Scientist: The surface covered on this Rhizobiaceae acyl-CoA thioesterase is an exposed strand and the helix beside it, and the binder is an 82-residue minibinder.

The target sequence is: MHSFAYISYAEEALADFWAAHAPDMPLPAFGVSRVGCQLHRALQVGETVTTAVRVSKIGGKTAGFSILMERGTELVAEAEIVWAACNPDTGEPIPLPEDLRDWLYKYLE

The starting binder is: HRLLDGPVHLYATDADGNEHEFRFDARLALAYLDLLRRSRIPRITSIQIYGDGAVPPSLPKVSEEESLRRLEELYGGPIRLQ

Predicted complex (target, then binder):
Amino acid sequence: MHSFAYISYAEEALADFWAAHAPDMPLPAFGVSRVGCQLHRALQVGETVTTAVRVSKIGGKTAGFSILMERGTELVAEAEIVWAACNPDTGEPIPLPEDLRDWLYKYLE
Amino acid sequence: HRLLDGPVHLYATDADGNEHEFRFDARLALAYLDLLRRSRIPRITSIQIYGDGAVPPSLPKVSEEESLRRLEELYGGPIRLQ
């Protein structure tokens, strides 16, 4: 399996997490400041993984998400995606709104 | 995705522990993907990608020119970019 495919899986899983759990509140713009991925095993064509998304860290302006990709009980890959809150008009980093920080803490591991 | 729409810095580690450091645009990213398909690089075990302005100071920054040179070395010859 191509290594960028795991990053695509992680991004889809995070998007699905937001679609399922996003809070009913005004949200800042987000940019992706970092993506990391540890690759433990290649997947074969036709293999699928399950994903688990958790909040892994909460900074002043950033939120980090951990995405575990497993097949059965085997850990296939681990990804981290870091979002930075931004002003949508200027693109400049801004602090995470406090209501959003409180919401993120509910998912913090 | 916005991160991959513009210049990025990629830091990868292969199964032998070698580090691969690149600054990509779309052309270099396509060349790197082609190299992965040809299996000229030991299996990659770790990838870190940063936006151009987000690279930690502790990490080396590789110019686009040097990135092309490194890709040509891995490819075993010149790479034509459009």

How do they meet?

Colleague: The structures are computed and every outcome comes from comparing predicted interfaces, so nothing here is measured. The binder's third strand pairs with the target's strand, with backbone hydrogen bonds from binder T45, I47 and I49 to target L39, C37 and V35, respectively. Binder S46 hydrogen-bonds to target Q38, while binder Q48 and Y50 meet target R34. Binder L10 and L33 rest against target F4, and binder L3 against target V35.

Scientist: The first trial combines D34E in the binder's first helix with P42A in a loop. What happens?

Colleague: It comes out about level in the prediction with the parent, meaning the best design so far. The longer E34 reaches target H2 and hydrogen-bonds to it, where D34 has no consistent contact. Binder position 42 has no lasting partner either way. Neither mutation is kept.

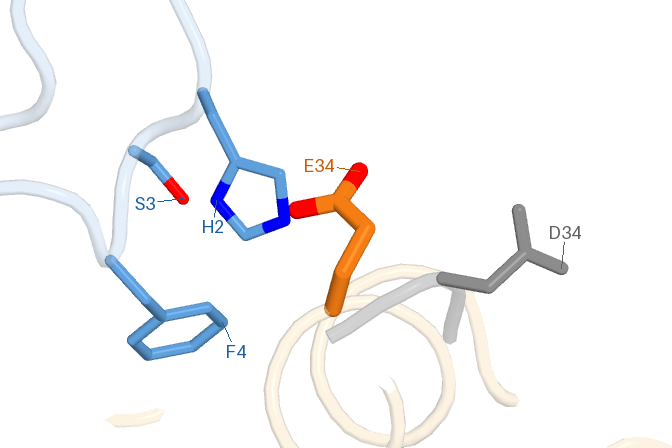
D34E near target H2, S3 and F4, with the old binder overlaid on the new pose, the old side chain gray, the new one orange and target residues blue. In every panel, a dashed line is a polar contact in that particular model; a bond that most other predictions lack is treated as absent in the text.

Scientist: What about L36D in that helix, with Y50A in the third strand?

Colleague: The pair is expected to hurt, and the binder can't be placed reliably. Alanine lacks the ring that Y50 lays against target R34. Binder L36 has no regular target contact, though a charge there might disturb the helix. Either could be responsible.

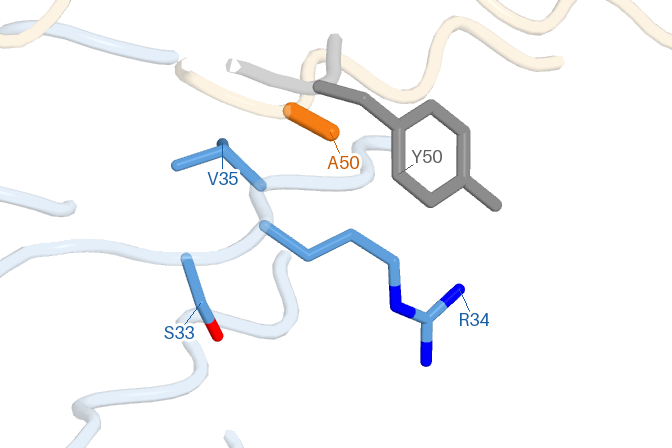
Y50A beside target S33, R34 and V35.

Scientist: And L33V in the first helix, with I49W in the third strand?

Colleague: That variant is predicted to bind worse, with no dependable placement. Valine may fall short of target F4, which L33 touches, and a bulky tryptophan may crowd the spot where I49 pairs with target V35.

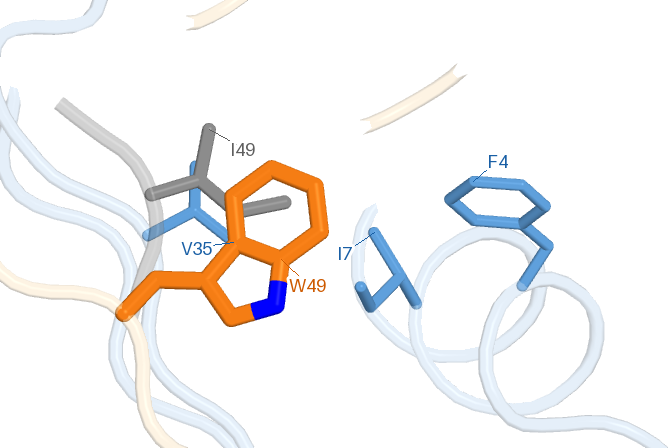
I49W with target F4, I7 and V35.

Scientist: How do L10H in the first strand and I47V in the third fare?

Colleague: They underperform in silico, and the binding geometry becomes uncertain. Histidine puts a polar ring where leucine meets target F4. Valine could still make the backbone bond from I47 to target C37, so lost hydrophobic bulk at either site is a plausible cause.

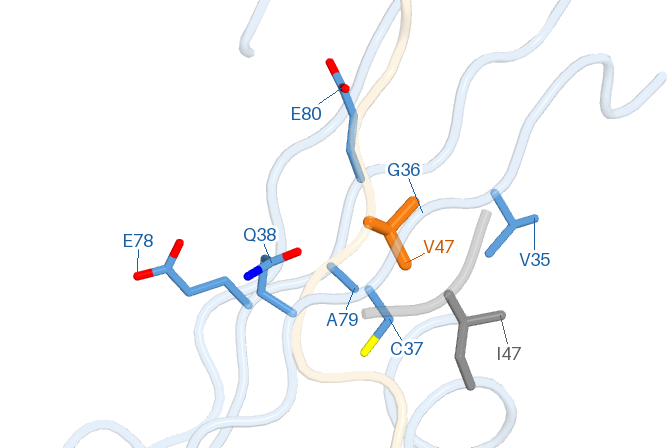
I47V overlaid on the earlier design's pose, with target V35 to Q38 and E78 to E80.

Scientist: What comes of Q48E in the third strand and A54T in the loop after it?

Colleague: The modelled interface improves. The hydrogen bond from Q48 to target R34 becomes a salt bridge, as suits a carboxylate facing arginine. Where A54 only grazes target S33, T54 sits against it and hydrogen-bonds to its backbone. Binder R43 also gains a bond to the backbone of target L39. The credit can't be divided, and both mutations enter the parent.

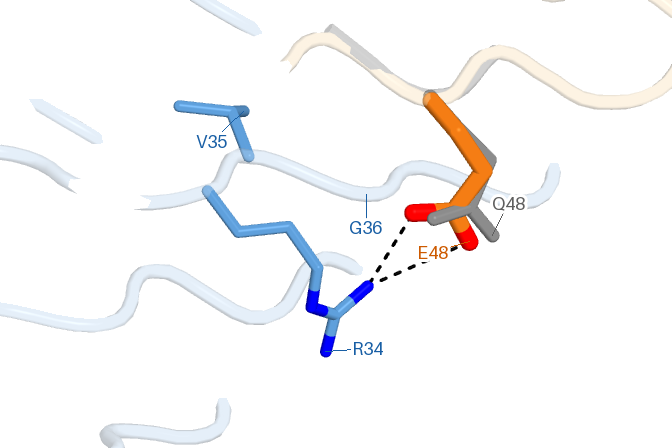
Q48E alongside target R34, V35 and G36.

Scientist: Suppose the third strand then takes I47Y and Y50H.

Colleague: The design comes out far behind in the prediction, without a trustworthy pose. In the parent, I47 nestles against target I7 and L39, a hydrophobic spot that may not accommodate tyrosine. Histidine also offers target R34 a smaller ring than Y50 does.

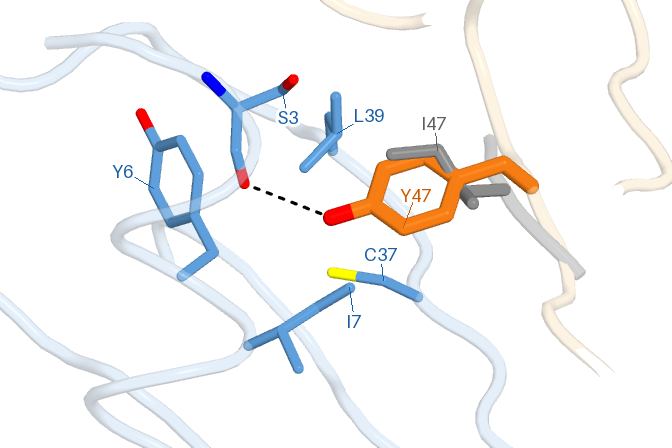
I47Y among target S3, Y6, I7, C37 and L39.

Scientist: What about L4F in the binder's opening loop and L30G in its first helix?

Colleague: Together they are expected to help. Binder L4 has no persistent contact, but the new phenylalanine lies on target V32 and V35, plausibly burying more hydrophobic surface. G30 gives up the leucine's contact with target F4, which binder L10 and L36 now touch, and binder D34 and R37 lose hydrogen bonds to target H2. Both mutations carry forward, though their separate effects are unknown.

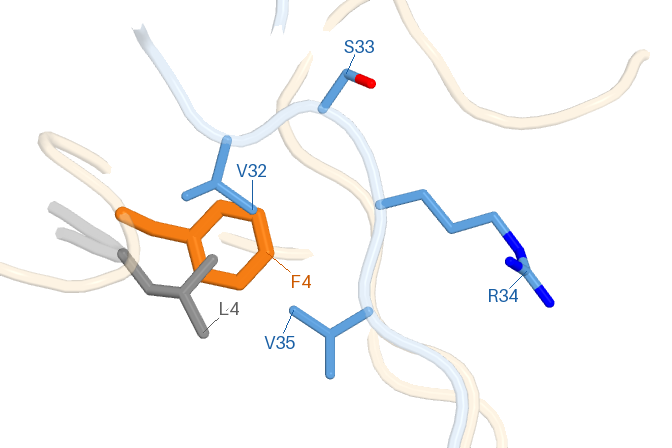
L4F next to target V32, S33, R34 and V35.

Scientist: And A29V in the first helix, with G51P in the third strand?

Colleague: This variant outperforms the parent in silico and replaces it. V29 reaches target F4, which alanine doesn't engage, and P51 settles against target S33, which glycine only brushes. Binder R37 now touches target H2, and binder R43 bonds to the backbone of target L39. Binder L10, L36 and I47 lose touch with target F4, so the gains apparently outweigh some losses.

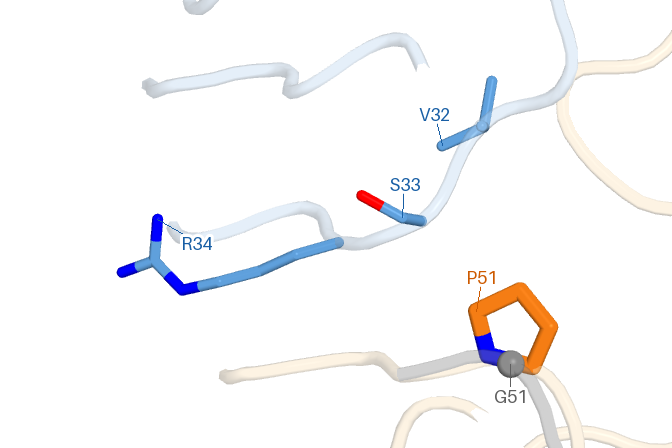
G51P near target V32, S33 and R34.

Scientist: What if V29A restores the helix's alanine while Y50W enlarges the strand's ring?

Colleague: The modelled interface deteriorates. A29 no longer reaches target F4, and binder T54 stops resting against target S33. Tryptophan lies along target R34 as tyrosine does. That suggests V29 is useful, although the larger ring could carry its own cost.

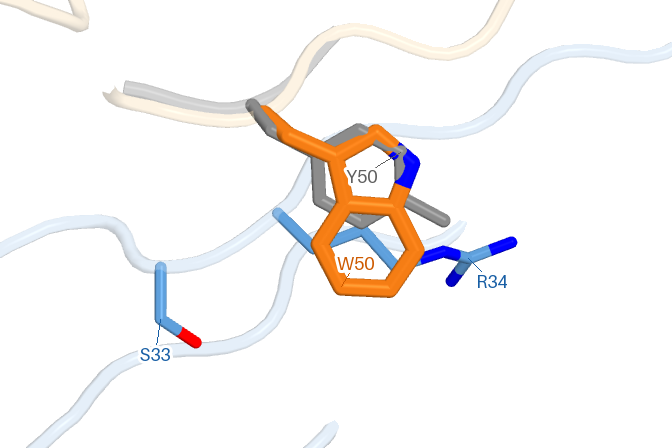
Y50W beside target S33 and R34.

Scientist: How does F4Y alone do in the binder's opening loop?

Colleague: It is predicted to bind about as well as the parent. The ring stays on target V32 and V35, its hydroxyl hydrogen-bonds to target E11, and binder I47 gains contact with target L39. Perhaps the new bond only repays the cost of taking polar groups out of water. The parent keeps phenylalanine.

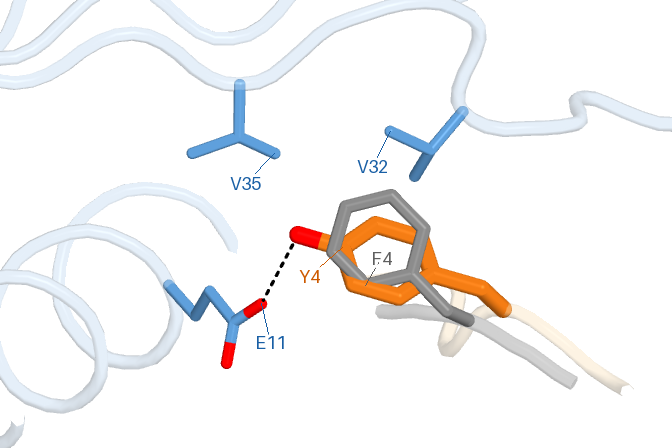
Binder F4Y with target E11, V32 and V35.

Scientist: What about L3K in that loop, plus Y50T in the third strand?

Colleague: They are expected to hurt badly, and no convincing arrangement emerges. In the parent, binder L3 lies against target E11, so lysine might look attractive, but there is no sign that it helps here. Threonine also removes the broad face that Y50 presents to target R34, which may contribute.

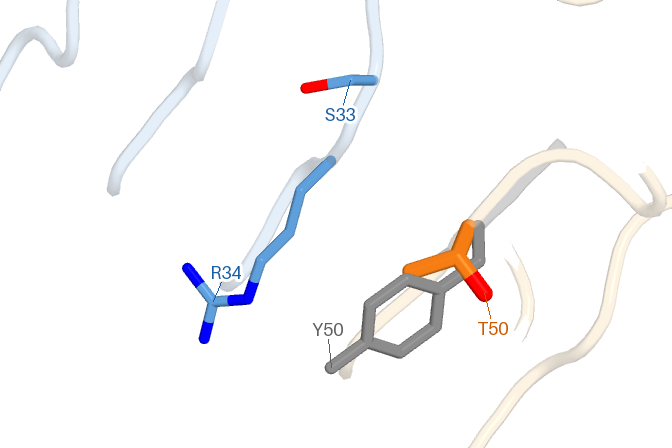
Y50T near target S33 and R34.

Scientist: And L3R in the loop, with I47S in the third strand?

Colleague: That design is predicted to bind far worse, and its position is too uncertain to read contacts from. Arginine replaces the leucine beside target E11, while small, polar serine probably can't reproduce the hydrophobic contact between I47 and target I7.

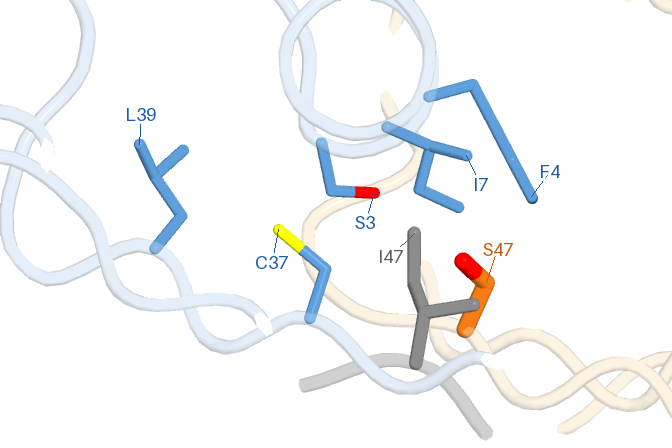
I47S among target S3, F4, I7, C37 and L39.

Scientist: What happens with the strand neighbours S46Y and I47H?

Colleague: They underperform by a wide margin in silico, leaving the pose unresolved. S46 only skims target C37 and Q38, and tyrosine may need more room. Histidine brings polarity to where I47 meets target I7. Every replacement of I47 so far falls behind, though always alongside another mutation.

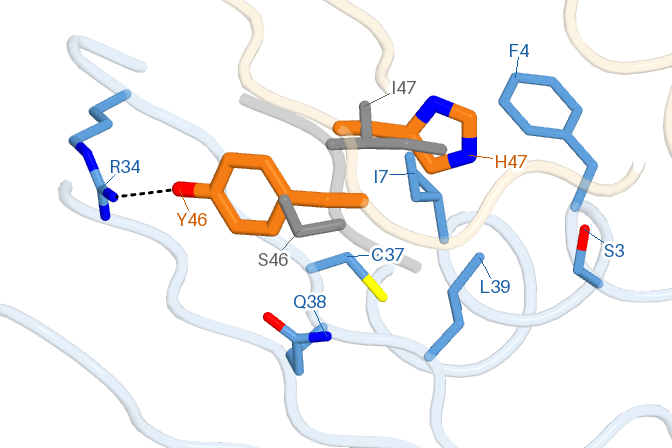
S46Y and I47H with target S3, F4, I7, R34, C37, Q38 and L39.

Scientist: How about two loop mutations, L3N and R43Y?

Colleague: The modelled interface deteriorates sharply. N3 loses the leucine's contact with target E11. Y43 trades the arginine's hydrogen bond to the backbone of target L39 for one to the backbone of target A42, which it also leans on. The new contacts apparently don't compensate, but it is unclear which mutation costs more.

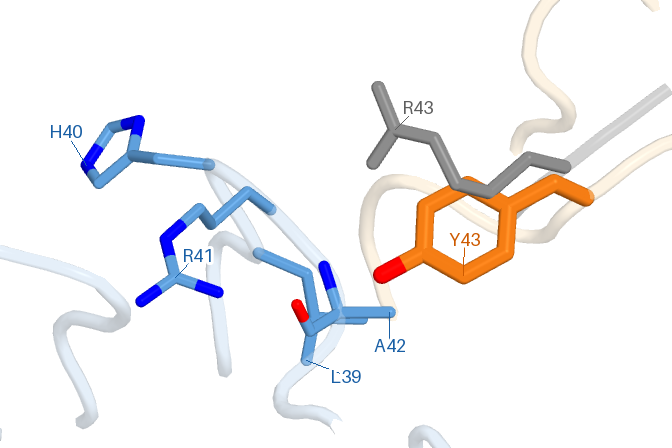
R43Y beside target L39, H40, R41 and A42.

Scientist: What does I49P do by itself in the third strand?

Colleague: It comes out far behind in the prediction, with no reliable docking position. I49 pairs with target V35 through the backbone. Proline has no amide hydrogen to donate and restricts the chain's shape, so it probably breaks that pairing. Binder position 51, which accepts proline, makes no such bond to the target.

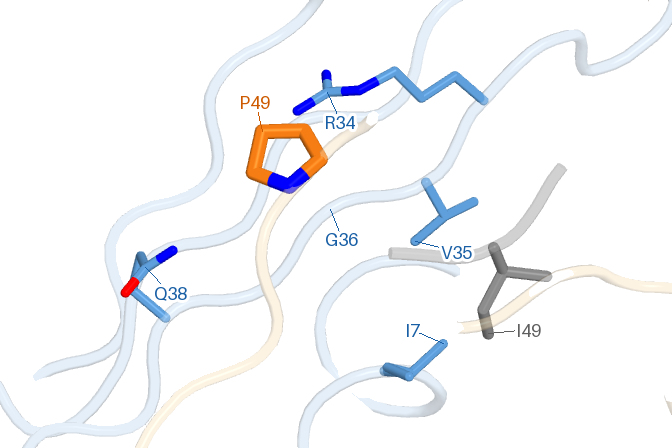
I49P overlaid on the earlier design's pose, with target I7, R34, V35, G36 and Q38.

Scientist: And R37D by itself in the first helix?

Colleague: It is predicted to bind far better and becomes the parent. R37 rests against target H2, whereas D37 hydrogen-bonds to both the side chain and the backbone of target S3. That serine lies near the start of a helix, where free amide groups and a partial positive charge probably suit aspartate. Binder S46 also gains a hydrogen bond to target Q38, and binder I47 a contact with target L39.

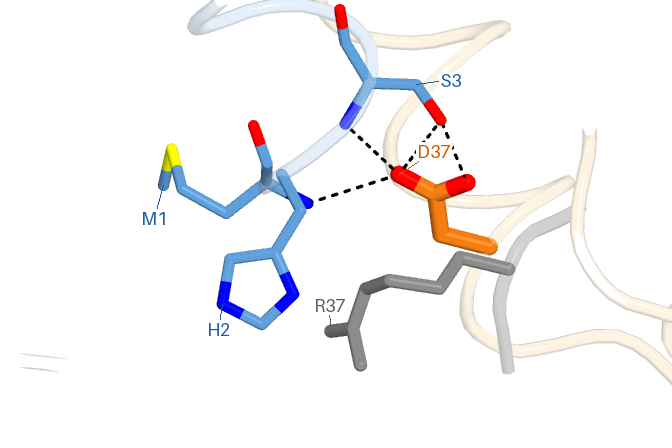
R37D near target M1, H2 and S3.

Scientist: Which design is best overall?

Colleague: That one, which carries L4F, A29V, L30G, R37D, Q48E, G51P and A54T. It comes out far ahead of the start in the prediction, with a confidently modelled interface.

Its sequence is: HRLFDGPVHLYATDADGNEHEFRFDARLVGAYLDLLDRSRIPRITSIEIYPDGTVPPSLPKVSEEESLRRLEELYGGPIRLQ

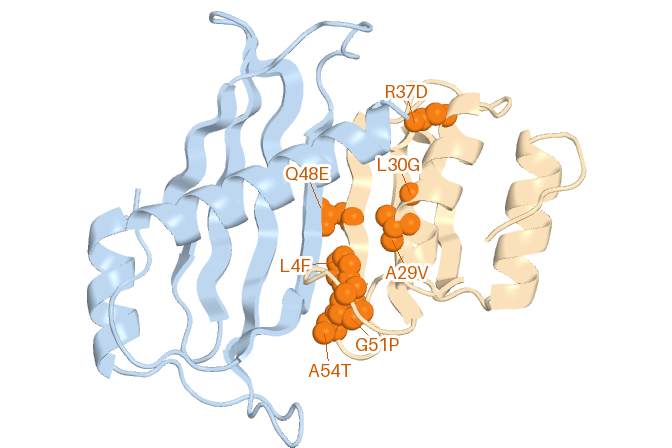
The whole final complex, with the target pale blue, the binder pale orange and side chains that differ from the start as orange spheres.

Scientist: So what does this target want from a binder?

Colleague: The predictions favor an intact paired strand, with binder T45, I47 and I49 bonded to the backbone of target L39, C37 and V35. Along it, they favor isoleucine at 47 against target I7 and L39, glutamate at 48 and tyrosine at 50 around target R34, and proline at 51 with threonine at 54 beside target S33.

On the flanks, they favor hydrophobic side chains: binder L3 against target E11 and V32, an aromatic ring at binder position 4 over target V32 and V35, and binder V29 and L33 against target F4. Aspartate at binder position 37, facing target S3, is the one gain traced to a single mutation.

The clearest thing to avoid is proline at binder position 49. Less certainly, since the evidence comes from paired mutations, the predictions disfavor replacing binder I47 or Y50, or making binder L3 polar or charged.